Side-chain swaps in a minibinder against a Methanosarcina C2H2-type protein

The target was a C2H2-type domain-containing protein from Methanosarcina, possibly a single domain of it. Its site comprised an exposed strand edge, a neighbouring, largely nonpolar strand surface, and a helical region bearing basic side chains. All structures and binding effects described here came from computation, and nothing was measured experimentally.

Target sequence: MFIKAHCPVCGTDVYHNIRLHALEHLHFEGEKEVCRYTVESIEVADTLTEEELVRNVLQGLERIIHDGIEVKVLAGILKENYGITGICCRELIERIQLELDMYCPDRKRLYFVDPEEPGEKESFC

Starting binder, 87 residues: SSERRISAYKSQLEKLAKKFQKKYPNADVKVNFPGSDGNKFELEITRDPDDEPDDDDDDDFDFDFFDFDLIDVLIELLAAILLLLKQ

In silico complex, binder last:
């Protein structure tokens, strides 16, 4: 699982590939369901710069996204194949969009700025 | 310093907890930082099991849009805070 460590003092971002050991306990307090996650330990297996992480992901995506891709599908691939979820996933998708010259006019699908595709959108915002 | 970094991540955690409550308006999210041990960080989510999540409303790039498991995201932020505290 990758976690972005943002240094708000220096602005440097790194991604830690961590192994998280947490206990999940589910119980009821009256009619309400209470789910408690207790973190027992955390271990850093690897640390990457944003550029290194992006490069690794882009190499794996080139075979999959040549026709564009739905954002939900891309997020699923990042979760399943790279362990990237949550905030890291959103920020990485935005970075991938910039690196591959893609855009998301409908908030649902990434399109290439490829003249072969009829998907040249004129609406921006 | 480490205190500034921890404070910044706590602020991000609070922002995300508010997003979670927007998706699950009858839920409550508590983050517990037990004072004497680094292994007792807890995330506690209380909700009515009969409540259905509010499954529409934000069409932005927010986590509601991705249909993520927001619990995993909250756990990620807790893990980041714990990692900084161990430094």

Initially, the binder's second strand and its flanking residues paired with target E33 to V39. Its second helix lay against target residues including I3, L20, Y37 and I42, and an acidic, phenylalanine-rich loop approached target V71, K72 and R90. Each variant carried one binder swap and was compared with the parent, meaning the best design up to that point.

L43→E, in the second strand, was predicted to diminish binding sharply. The leucine had rested against target Y37 and hydrogen-bonded to it through the backbone, whereas the variant could not be placed reliably on the target. Exchanging a nonpolar partner of the aromatic ring for a carboxylate probably destabilized the strand pairing. The parent was kept.

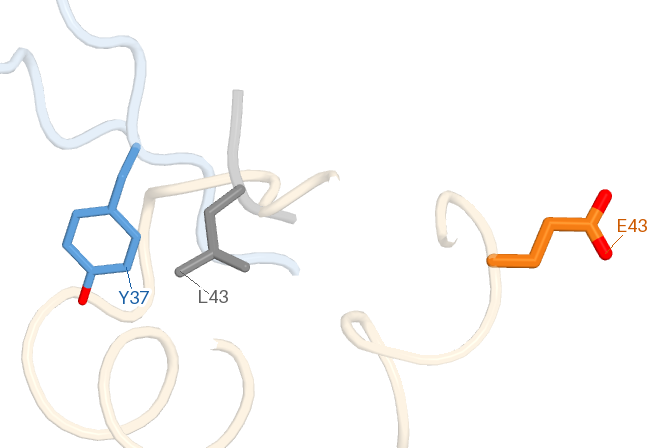
L43→E beside target Y37, with the variant overlaid on the parent's pose, the old side chain gray, the new one orange and target residues blue. Each close-up shows one of several predicted models, with close polar atoms joined by dashes; some don't hold up in repeat predictions, and the text doesn't count them.

I45→V, further along that strand, left predicted binding essentially unchanged and was not adopted. Valine preserved the backbone hydrogen bond to target C35, as might be expected of another β-branched residue well suited to strands. Elsewhere, binder E76 traded its hydrogen bond with target T85 for one with the backbone of target I87.

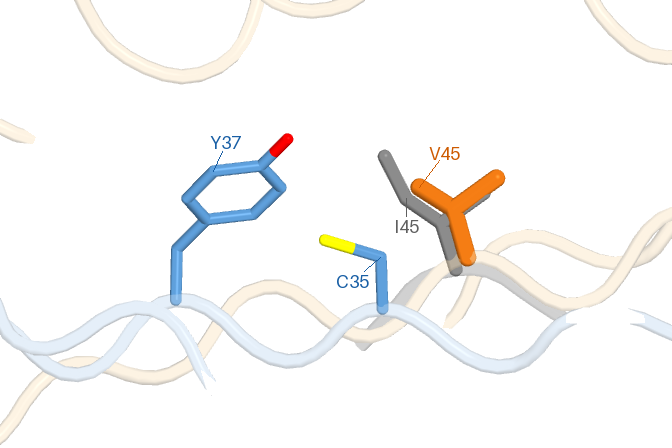
I45→V with target C35 and Y37.

The loop swap N39→K had no appreciable effect on predicted binding. Neither asparagine nor lysine made lasting contact with the target, so the added charge apparently had no partner. N39 was retained.

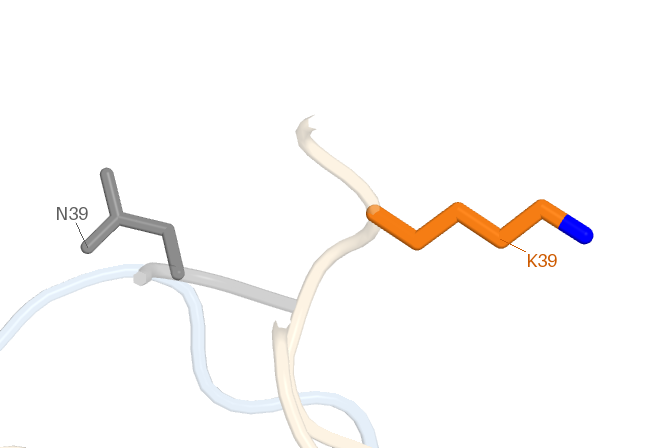
N39→K, with the parent overlaid on the variant's pose and no target residue near enough to draw.

With P49→E, in the loop after the second strand, binding was predicted to diminish. Proline had only grazed target F28, E31, K32 and E33, yet the variant had no dependable pose and was discarded. Repulsion between the new carboxylate and the two target glutamates was a plausible cause.

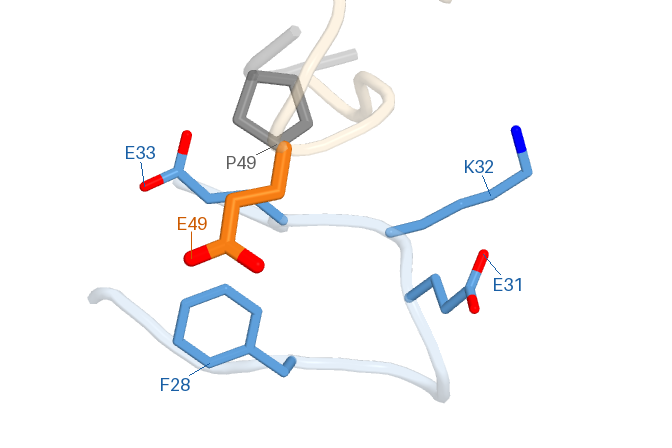
P49→E with target F28, E31, K32 and E33.

L83→F, near the end of the second helix, was predicted to boost binding substantially. Leucine had contacted target H16, I42 and V44; phenylalanine kept these neighbours and also reached target I3. The larger, flat ring probably filled this mostly hydrophobic pocket more completely. In the binder's acidic loop, F61 also gained contact with target V71, and F63 and D64 with target R90. This variant became the parent.

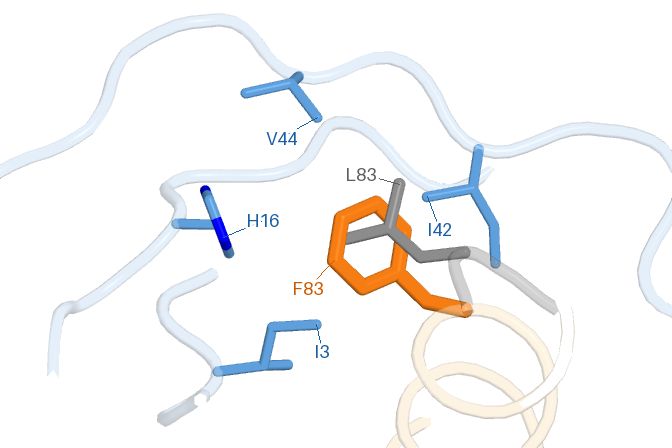
L83→F with target I3, H16, I42 and V44.

At the same position, F83→W was predicted to diminish binding greatly. Tryptophan retained the phenylalanine's contacts and added target A5, but binder D64 lost its salt bridge to target R90, and binder D67 no longer lay against target K72. The indole may have been too bulky to fit without disturbing the binder's seating. F83 stayed.

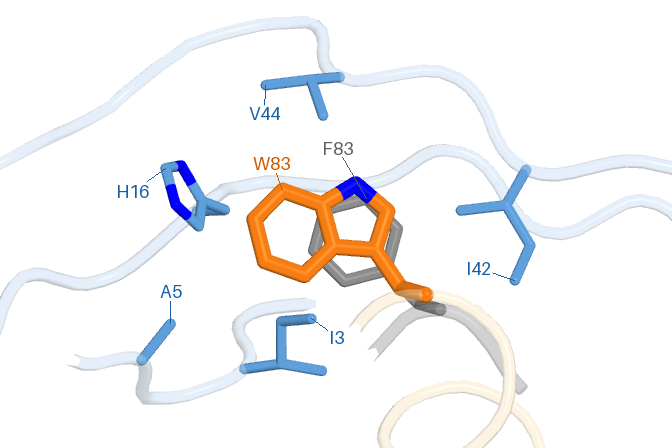
F83→W with target I3, A5, H16, I42 and V44.

The adjacent helical swap L82→A was predicted to boost binding. Leucine had pressed against target V39 and I42, which alanine scarcely reached. Binder E42 regained contact and a hydrogen bond with target T38, while losing its salt bridge to target R36. The contacts did not clearly explain the gain, although a small, helix-favouring residue may have eased crowding next to binder F83. The new parent carried both A82 and F83.

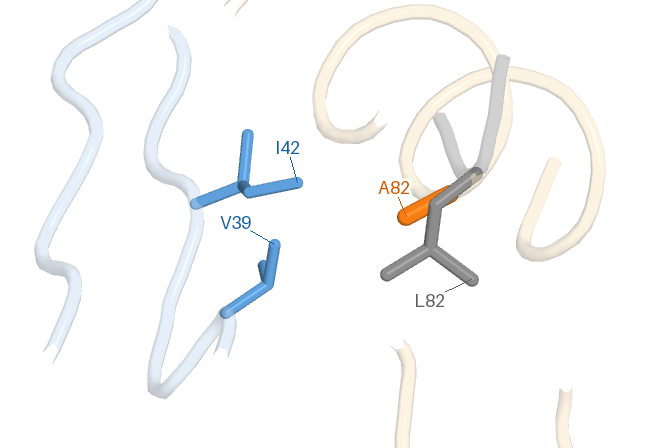
L82→A with target V39 and I42.

Predicted binding was about the same after D60→E in the acidic loop. Aspartate had been at the limit of contact with target R107, and the longer glutamate formed a salt bridge with it. An ion pair on a presumably mobile, solvated loop may have been worth little. The swap was not kept.

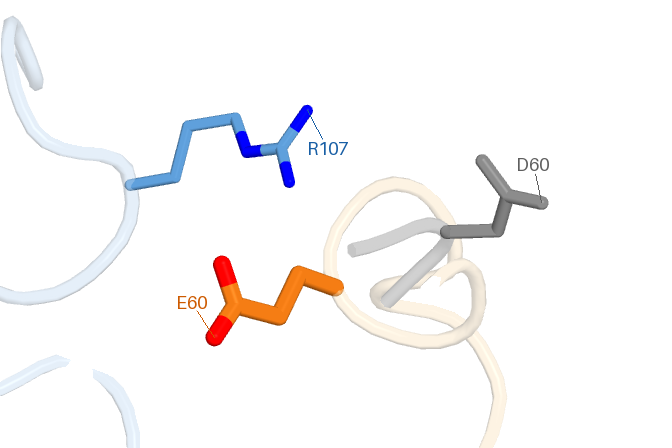
D60→E with target R107.

T46→V, in the second strand, was neutral for predicted binding and was also set aside. Valine, similar in shape to threonine, lay against the same target residues, K32 and V34, suggesting that the hydroxyl was dispensable. Binder E42 recovered its salt bridge to target R36, while binder D64 lost its bridge to target R90.

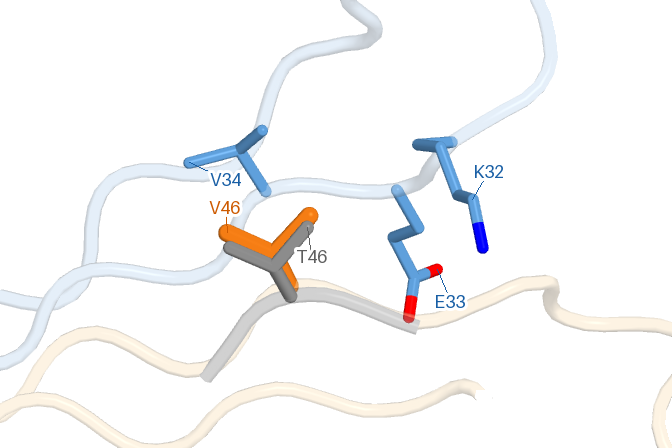
T46→V with target K32, E33 and V34.

P49→L was predicted neither to boost nor to diminish binding, so proline remained. Leucine made fuller contact with target F28, E31 and E33, and its backbone hydrogen-bonded to that of E31, although binder N26 lost a hydrogen bond to target K32. Tolerance of leucine suggested that the earlier glutamate had been penalized for its charge rather than for removing the proline ring.

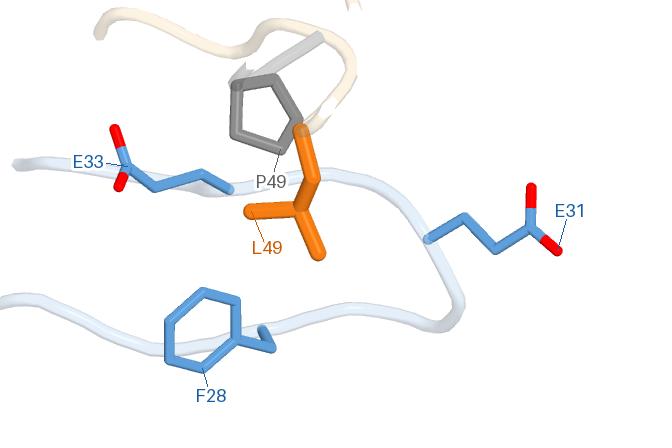
P49→L with target F28, E31 and E33.

Back in the acidic loop, F63→Q made little difference to predicted binding. The ring had lain against target V71 and R90; the glutamine residue instead made a backbone hydrogen bond with R90 and contacted target R107. Binder F66 gained contact with R90, perhaps compensating for the missing ring. The parent was unchanged.

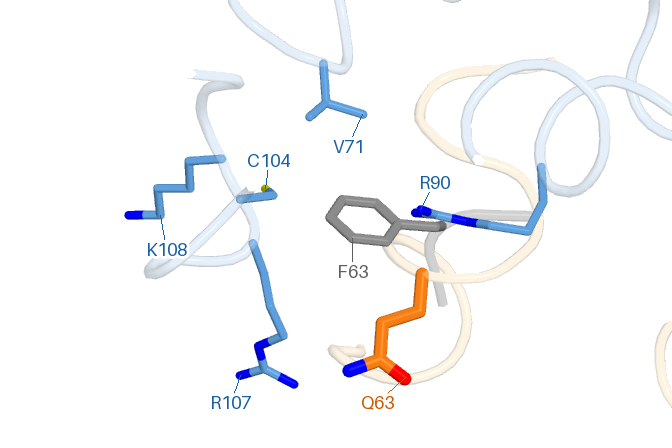
F63→Q with target V71, R90, C104, R107 and K108.

A80→G, in the second helix, was predicted to diminish binding and was dropped. The alanine methyl group had sat against target I3, a contact that all but vanished with glycine. Both the resulting gap and glycine's low helix propensity could have contributed.

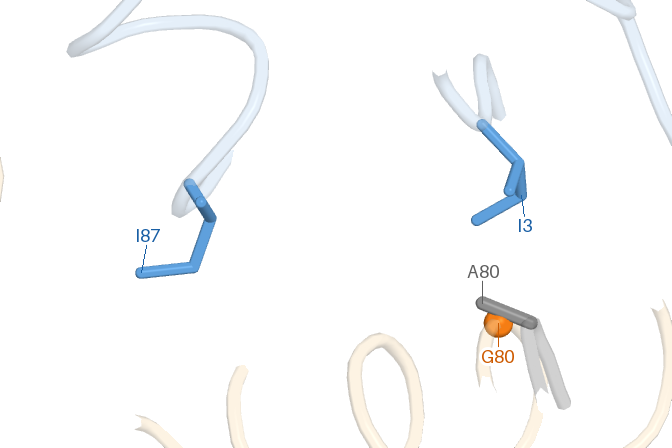
A80→G with target I3 and I87.

The loop swap F66→N was also predicted to diminish binding. Phenylalanine had covered target V71, whereas asparagine found no stable target partner, and binder F83 lost contact with target I3. A short polar amide was probably a poor substitute for a ring on this nonpolar spot. F66 was retained.

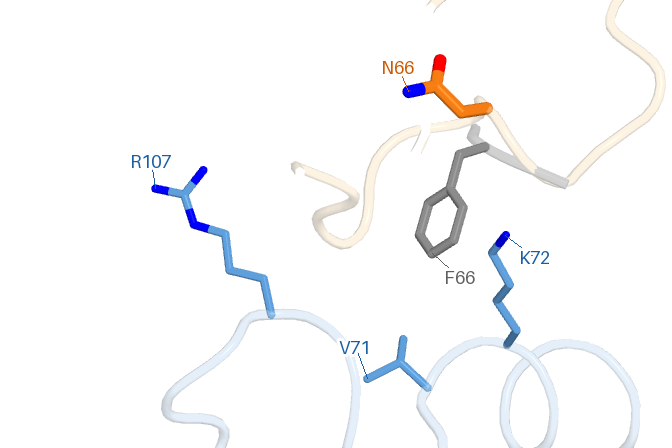
F66→N with target V71, K72 and R107.

For D62→Q, predicted binding stayed level. Aspartate had only brushed target R90, and glutamine made no persistent contact. The salt bridge from binder D64 to that arginine disappeared as binder F66 moved against it, consistent with a loop that had several comparable arrangements. The swap was not carried forward.

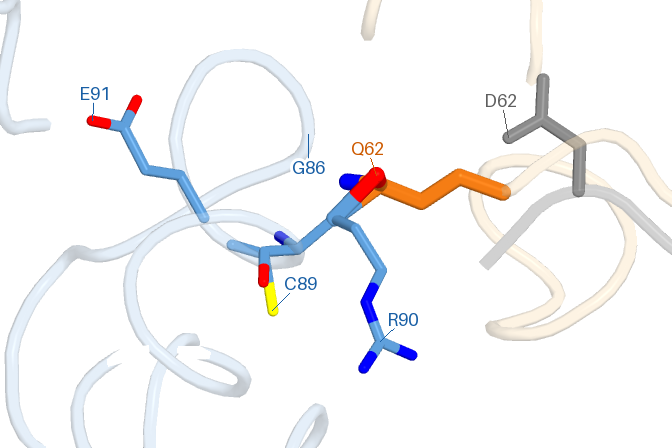
D62→Q with target G86, C89, R90 and E91.

F83→I, in the second helix, was predicted to diminish binding by a wide margin. In this parent the ring touched target I3, H16, I18, I42 and V44; isoleucine kept the three isoleucines but lost H16 and V44. Shorter and β-branched, it probably underfilled the pocket and suited the helix less well. Together with leucine and tryptophan, it pointed to a narrow preference in size and shape, and F83 stayed.

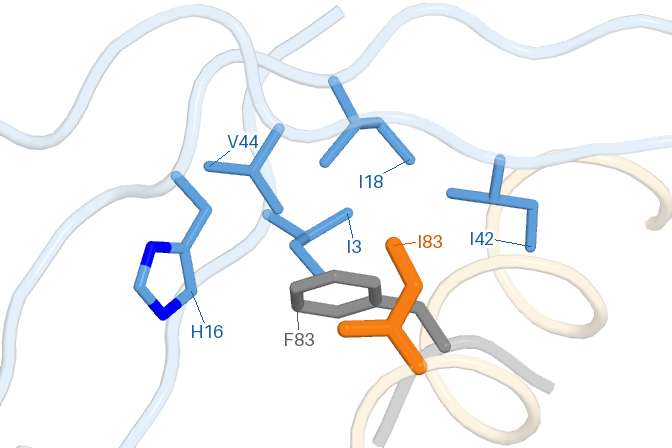
F83→I with target I3, H16, I18, I42 and V44.

A79→T, one helical turn earlier, produced no clear change in predicted binding. Alanine had contacted target L20, and threonine additionally reached target M1 and I42. Binder K40 also formed a salt bridge with target E40. There appeared to be room for a slightly larger residue but no net benefit, so alanine was kept.

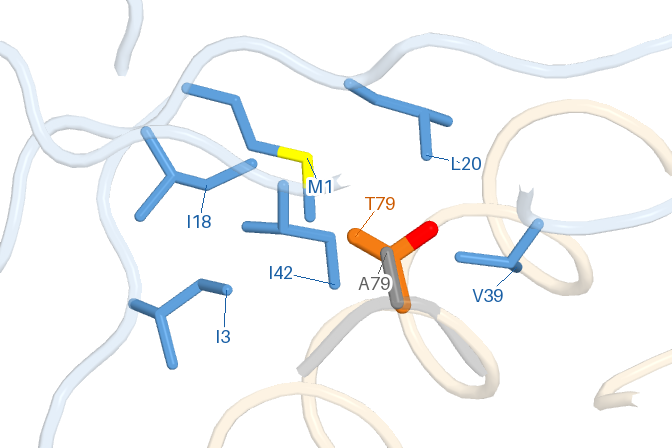
A79→T with target M1, I3, I18, L20, V39 and I42.

The charge reversal K40→E, in the loop before the second strand, left predicted binding much as it was. Both side chains rested against target T38, a contact that probably depended little on the terminal charge. The parent retained lysine.

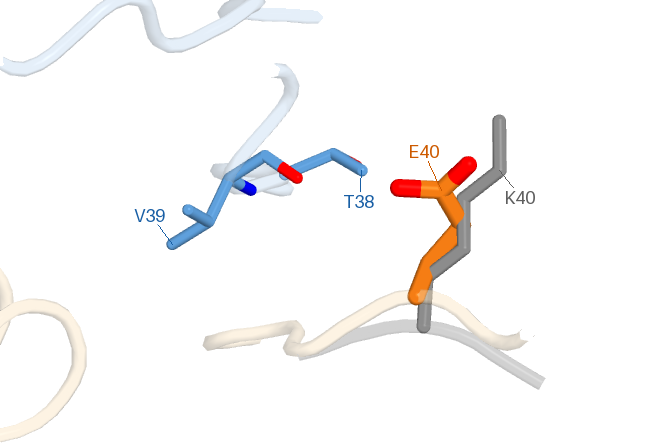
K40→E with target T38 and V39.

D67→S, in the acidic loop, likewise caused no real shift in predicted binding and was not adopted. Aspartate had lain against target K72 and formed a salt bridge with it, while serine offered a hydrogen bond. A neutral polar partner seemed sufficient for this lysine, even as binder D64 lost its bridge to target R90.

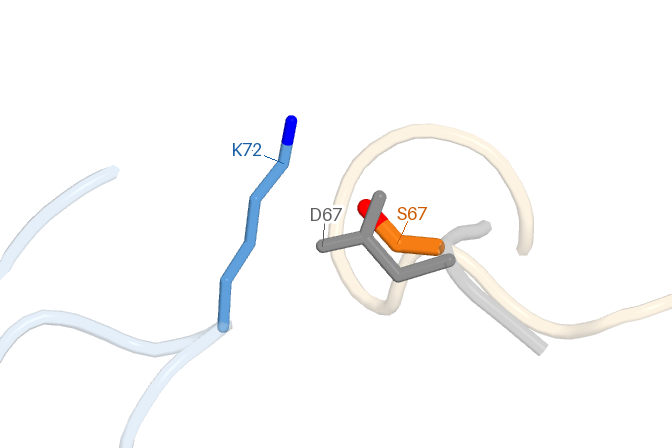
D67→S with target K72.

The best design overall combined L83→F and L82→A. These swaps were predicted to boost binding greatly over the starting binder, and the interface was modelled with confidence.

Final binder: SSERRISAYKSQLEKLAKKFQKKYPNADVKVNFPGSDGNKFELEITRDPDDEPDDDDDDDFDFDFFDFDLIDVLIELLAAIAFLLKQ

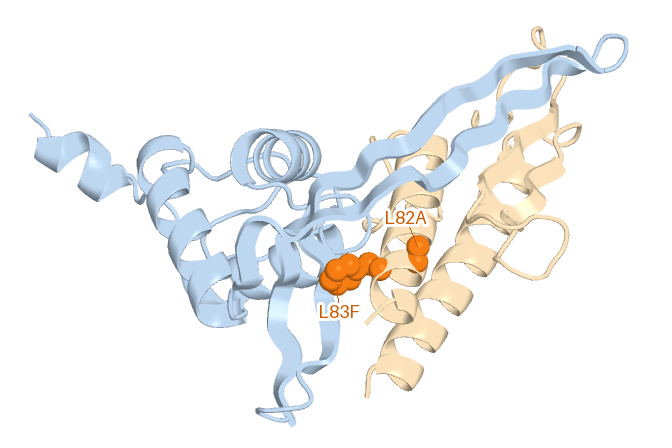
The final complex, with the target pale blue, the binder pale orange and the side chains changed from the start, A82 and F83, as orange spheres.

Taken together, the predictions favoured a binder that paired its backbone with target E33, C35, Y37 and V39 and laid a nonpolar helix face alongside. Binder position 43 favoured leucine over glutamate against target Y37. Position 83 favoured phenylalanine in the pocket formed by target I3, H16, I18, I42 and V44, with leucine, isoleucine and tryptophan all well behind. Around it, alanine was preferred to leucine at binder position 82 and to glycine at 80, while 79 accepted alanine or threonine. In the acidic loop, binder F66 on target V71 appeared to matter more than binder F63 or any single salt bridge, and binder positions 39, 40, 45, 46, 60, 62, 63 and 67 tolerated the swaps tried. The changes to avoid, according to the predictions, were glutamate at binder 43 or 49, glycine at 80, a small polar residue at 66, and a side chain either bulkier or smaller than phenylalanine at 83.